The target is a bacterial DUF2007 domain-containing protein.

Target sequence: MAFSLFRVKYVPVYTAFDVNRAWIVQEKLLCNGIKASIEVESCTQADLCASKASYSVCVPGNKANKAKELLDK

Starting binder: SEAELRRAFQLQRDLYDMIDLIKLLKREAPGSAEERAVIAMFYATLAEIVAIMARNWTSEEARRSLERFAERMRREIQ

Co-folded model of the target and the binder:
């Protein structure tokens, strides 16, 4: 059965350059019943970013508006 | 490191899948060998996530958040 290849699409709702900050935001969403995960985005230009990554907190697309409302507070 | 954090966050997605599978097995095949095996995989995966994040953590606030995350995940499969 190949159903494991289909995933709910996750969308970013918050992005930070500090993983600690992204994790705390993810926790806020989890505490409010919104499944959340973090994605690491590598810099595409080494000279501009000095090898810094960004960390995007992502939620299922159908929860994105709710998540953004919670984070605006 | 960036590579370690990327792995931890991939494992987090796997952890969510394991939680869903454990819940299904508790409904459909309670007490089964399959249930016990996936629960064992869940704990191993959670421990790896925590270990990676703890190596990359410098903030006390984030460390406490990690501990709460681990507690929350363990509750999901009770």

Every structure and binding change here is a computer prediction, not a measurement.

## Trial 1: Arg13 and Tyr16

The binder gets lysine in place of Arg13 and aspartate in place of Tyr16, both in its first helix. The arginine touches target Tyr10, hydrogen-bonds to Ser37 and forms a salt bridge with Glu39. The tyrosine lies against target Lys35 and Ala36, hydrogen-bonding to the latter's backbone.

This binder should bind less avidly than the starting design, which stays. Neither new residue keeps a steady contact, perhaps because both have less reach.

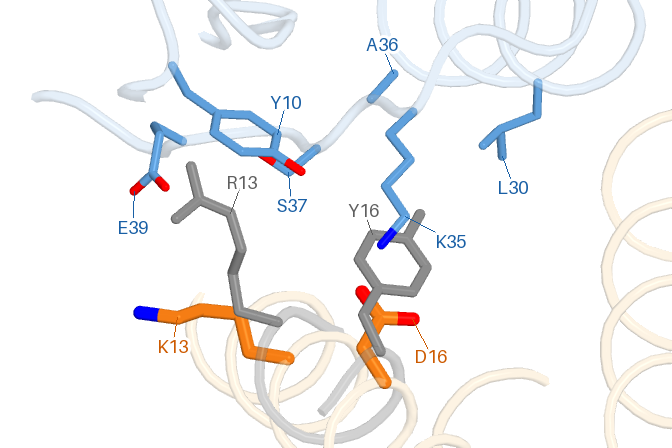
Lysine and aspartate (orange) in place of binder Arg13 and Tyr16 (gray), with target residues including Tyr10, Ala36 and Glu39 in blue. Only one of the repeated predictions is pictured each time, with dashes for its possible hydrogen bonds; the text goes by what most predictions agree on, which may be fewer bonds.

## Trial 2: Leu5 and Arg72

Glutamate goes in place of binder Leu5, which touches target Val19 and Tyr55, and valine in place of Arg72, which reaches target Leu30 from the third helix. Predicted binding comes out weaker than for the starting design.

The glutamate still meets Val19 and hydrogen-bonds to Tyr55, while the valine only grazes Leu30. Charge on a greasy patch or the lost reach could be responsible.

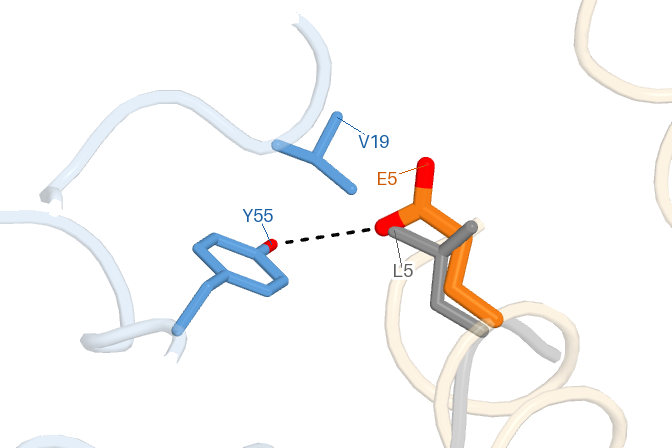
Glutamate in place of binder Leu5, with target Val19 and Tyr55.

## Trial 3: Phe9 and Thr58

The binder takes leucine in place of Phe9 and valine in place of Thr58. The first-helix phenylalanine nestles among target Val19, Trp23, Ile38, Val40 and Tyr55, while the loop threonine brushes target Asn20. Once both substitutions are made, the modelled interaction is undermined.

Leucine loses Val19 and Trp23, and valine has no steady partner. An underfilled pocket is plausible, though neither substitution is tested alone.

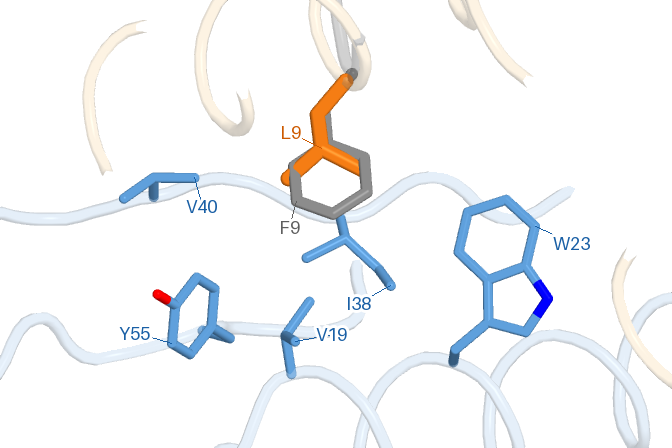
Leucine in place of binder Phe9, with target Val19, Trp23, Ile38, Val40 and Tyr55.

## Trial 4: Arg13

Leucine goes in place of binder Arg13, the partner of target Tyr10, Ser37 and Glu39. This binder should bind about as avidly as the starting design, which is kept.

Leucine rests against target Arg7 and Ser37, and its backbone hydrogen-bonds to Arg7. These contacts may offset the lost salt bridge.

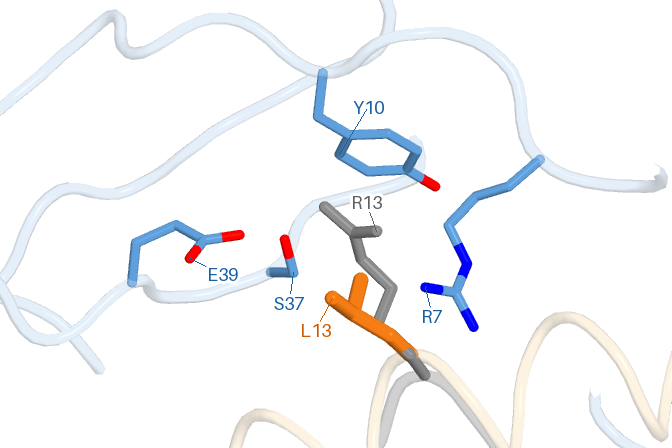
Leucine in place of binder Arg13, with target Arg7, Tyr10, Ser37 and Glu39.

## Trial 5: Asp17

The first helix gets glutamate in place of Asp17, which forms a salt bridge with target Arg7. Predicted binding comes out about equal, and aspartate stays. Glutamate makes the same bridge, suggesting that either length suits this pairing.

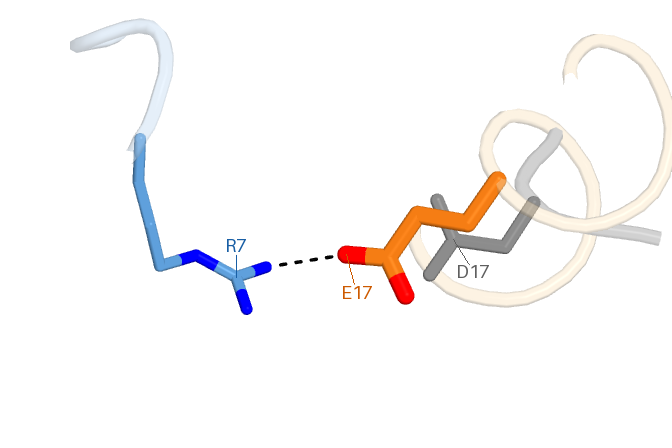
Glutamate in place of binder Asp17, with target Arg7.

## Trial 6: Gln12

Valine goes in place of binder Gln12, a first-helix residue that hydrogen-bonds to target Gln26. With this substitution, the predicted interaction is strengthened, and valine is carried forward in the best design so far.

It only skims target Ala36 and Ser37, so the contacts don't explain the gain. A small nonpolar side chain may simply cost less to bury.

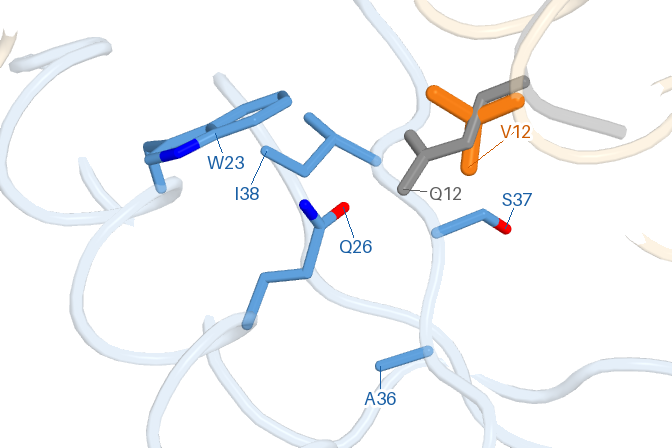
Valine in place of binder Gln12, with target Trp23, Gln26, Ala36 and Ser37.

## Trial 7: Leu5 and Arg13

The binder gets methionine in place of Leu5, now touching target Tyr55, and glutamine in place of Arg13, which engages target Tyr10, Ser37 and Glu39. It should bind less avidly than the best design so far.

Methionine just brushes target Val19, and glutamine keeps only a contact with Ser37. Thinner packing at either position could explain the decline.

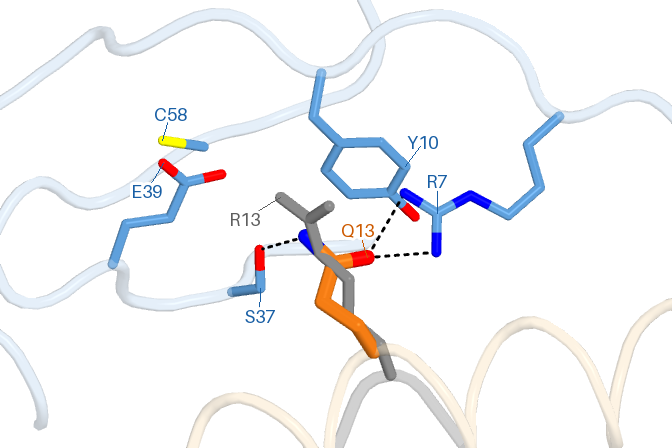
Glutamine in place of binder Arg13, with target Tyr10, Ser37 and Glu39.

## Trial 8: Phe9

Proline goes in place of binder Phe9, whose ring sits among target Val19, Trp23, Ile38, Val40 and Tyr55. Computed binding comes out far weaker than for the best design so far.

Proline touches only target Ile38 and Glu39. It probably leaves the pocket largely empty and, lacking a backbone amide hydrogen, may also distort the helix.

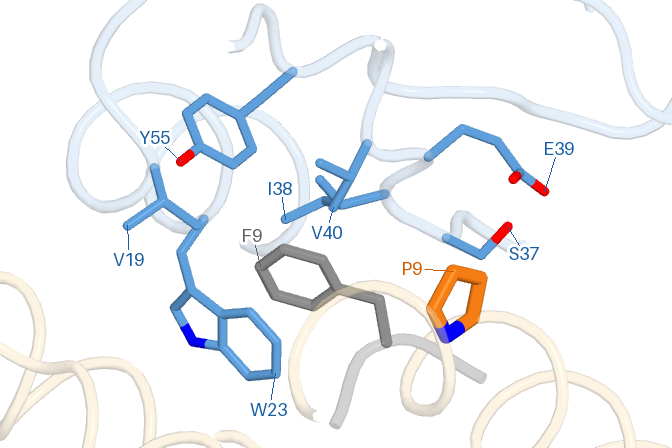
Proline in place of binder Phe9, with target Trp23, Ile38, Glu39 and Tyr55.

## Trial 9: Tyr16 and Asp20

The first helix takes glutamate in place of Tyr16 and glutamine in place of Asp20. The tyrosine covers target Lys35 and Ala36, and the aspartate forms a salt bridge with that lysine. Once both are replaced, the predicted interaction is severely undermined.

Glutamate makes only glancing contacts, losing the hydrogen bond to Ala36's backbone, and glutamine finds no lasting partner. Together they probably loosen this end of the helix from the target.

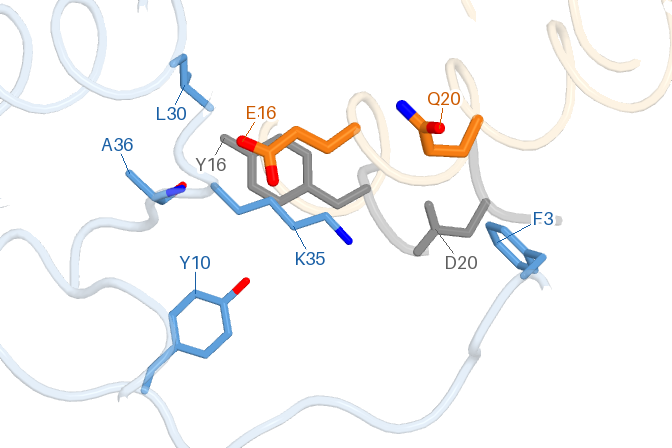
Glutamate and glutamine in place of binder Tyr16 and Asp20, with target Leu30, Lys35 and Ala36.

## Trial 10: Phe69

Leucine goes in place of Phe69, which leans on target Trp23 and Leu30 from the third helix. This binder should bind less avidly than the best design so far.

Leucine keeps both partners, so the contacts offer no clear cause. A broad aromatic ring may fit this surface more closely.

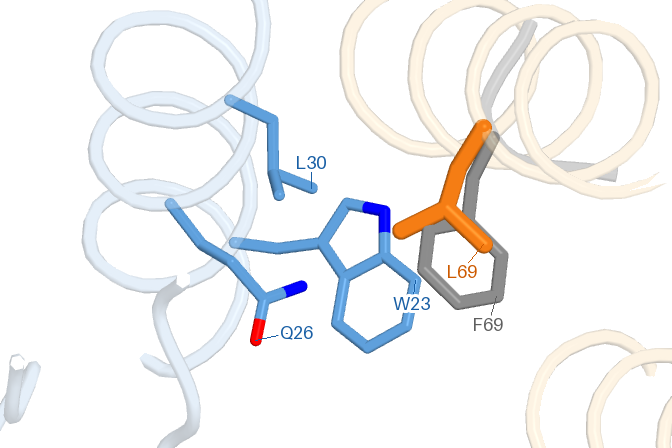
Leucine in place of binder Phe69, with target Trp23, Gln26 and Leu30.

## Trial 11: Phe9

The binder gets lysine in place of Phe9, in the pocket that includes target Trp23, Val40 and Tyr55. Predicted binding comes out weaker than for the best design so far.

Lysine touches target Ile38 and forms a salt bridge with Glu39, while binder Arg13 loses its own bridge there. Trading one bridge for another apparently cannot repay the lost hydrophobic contact.

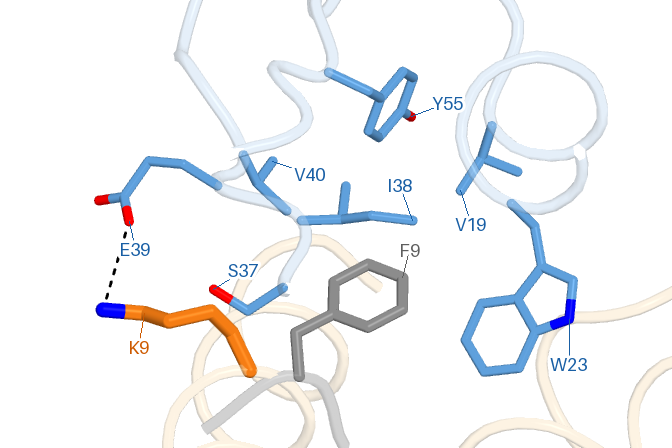
Lysine in place of binder Phe9, with target Trp23, Ile38, Glu39 and Tyr55.

## Trial 12: Arg72

Aspartate goes in place of binder Arg72, which currently touches target Cys31. Once it is in, the modelled interaction is weakened.

Aspartate makes no steady contact. It is probably too short, as valine may have been, and its charge may sit poorly near target Glu27.

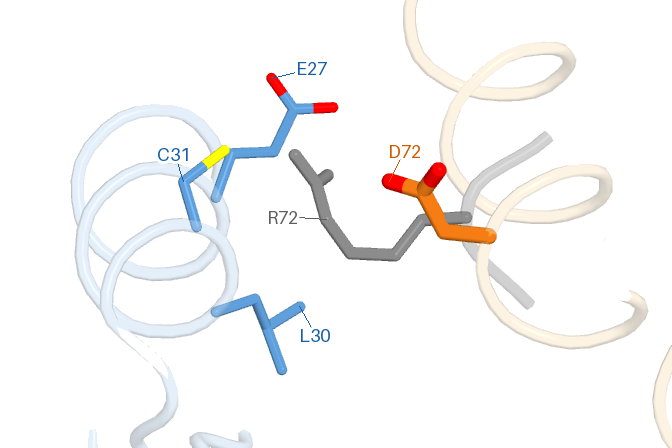
Aspartate in place of binder Arg72, with target Glu27, Leu30 and Cys31.

## Trial 13: Trp57 and Thr58

The loop before the third helix gets leucine in place of Trp57, which touches target Trp23, and serine in place of Thr58, which has no steady partner. This binder should bind more avidly than the best design so far, and both substitutions are carried forward.

Leucine meets target Val19, Asn20 and Trp23. The serine hydrogen-bonds to Asn20 through side chain and backbone, and the backbone of binder Ser59 joins in. Smaller residues may let the loop settle closer, though neither can take sole credit.

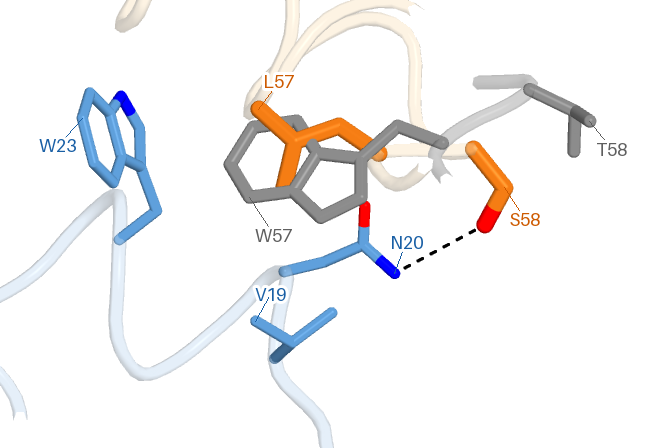
Leucine and serine in place of binder Trp57 and Thr58, with target Val19, Asn20 and Trp23.

## Trial 14: Phe9

Histidine goes in place of binder Phe9, now surrounded by target Trp23, Ile38, Val40 and Tyr55. Computed binding comes out weaker than for the best design so far.

Histidine hydrogen-bonds to the backbone of target Ile38 and touches Ile38 and Glu39, but loses the other partners. Its ring seems too small or polar for the pocket.

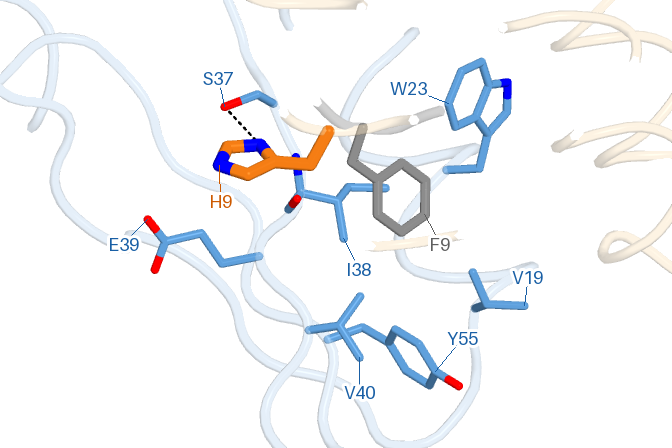
Histidine in place of binder Phe9, with target Trp23, Ile38, Glu39 and Tyr55.

## Trial 15: Arg68

The third helix takes methionine in place of Arg68, which forms a salt bridge with target Glu27. The predicted interaction is preserved at about the same strength, and arginine stays. Methionine lies against Glu27, perhaps making up for the bridge.

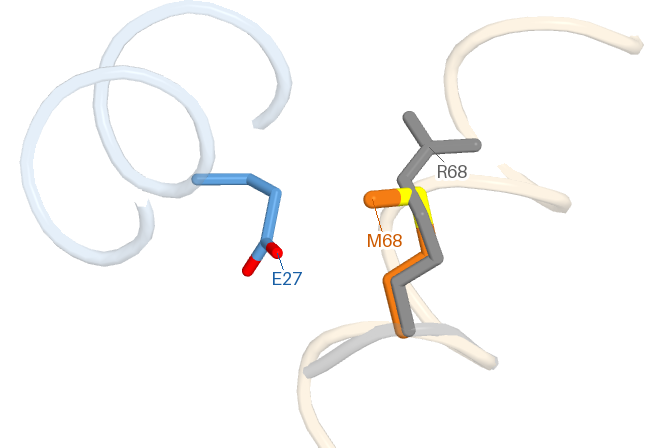
Methionine in place of binder Arg68, with target Glu27.

## Trial 16: Arg27 and Ser65

The binder gets glutamine in place of Arg27, a first-helix residue without steady target contact, and phenylalanine in place of Ser65, which touches target Ile24 from the third helix. It should bind less avidly than the best design so far.

Glutamine remains unengaged, while phenylalanine meets target Ile24 and Glu27. Binder Val12 loses a contact with target Trp23, hinting that the added bulk shifts the fit, but the cause is uncertain.

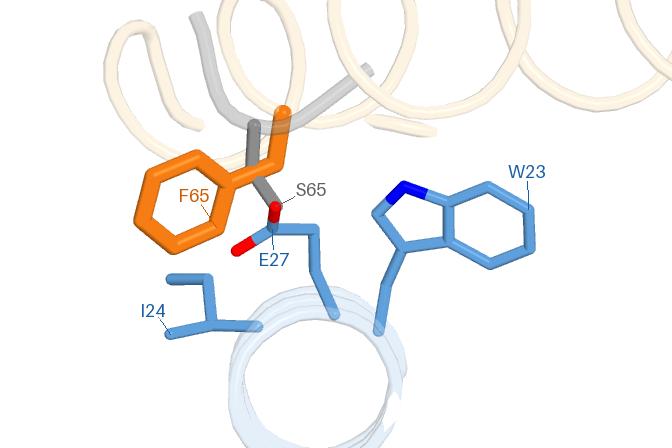
Phenylalanine in place of binder Ser65, with target Trp23, Ile24 and Glu27.

## What this target wants

The best design overall comes from trial 13, with valine in place of Gln12, leucine in place of Trp57 and serine in place of Thr58. It is predicted to bind far better than the start, with a confidently modelled interface.

Final binder: SEAELRRAFQLVRDLYDMIDLIKLLKREAPGSAEERAVIAMFYATLAEIVAIMARNLSSEEARRSLERFAERMRREIQ

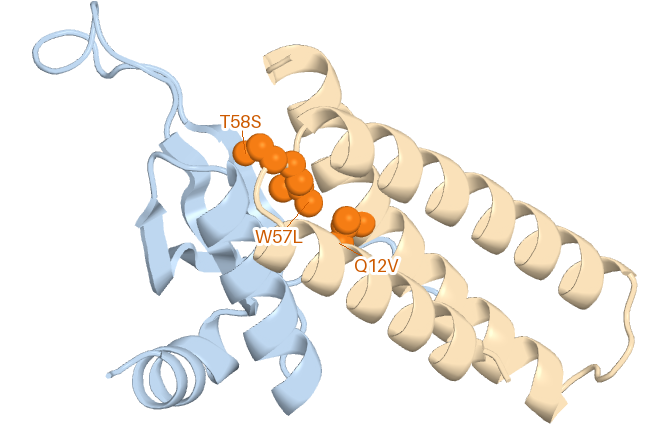
The final complex, with the target pale blue, the binder pale orange and the substituted side chains as orange spheres.

The predictions favor aromatic anchors on the binder: Phe9 in the pocket of target Trp23, Ile38, Val40 and Tyr55, and Phe69 against target Trp23 and Leu30. They also favor small, nonpolar Val12, long Arg72, and the Leu57 and Ser58 pair beside target Asn20. Binder Leu5, Tyr16 and Asp20 look worth keeping, though each is only changed alongside another residue.

There is more freedom at binder position 13 (arginine or leucine), 17 (either acid) and 68 (arginine or methionine). The predictions argue against proline or polar residues at 9, leucine at 69, aspartate at 72, stripping the contacts at 16 and 20 together and, more tentatively, bulk at 65.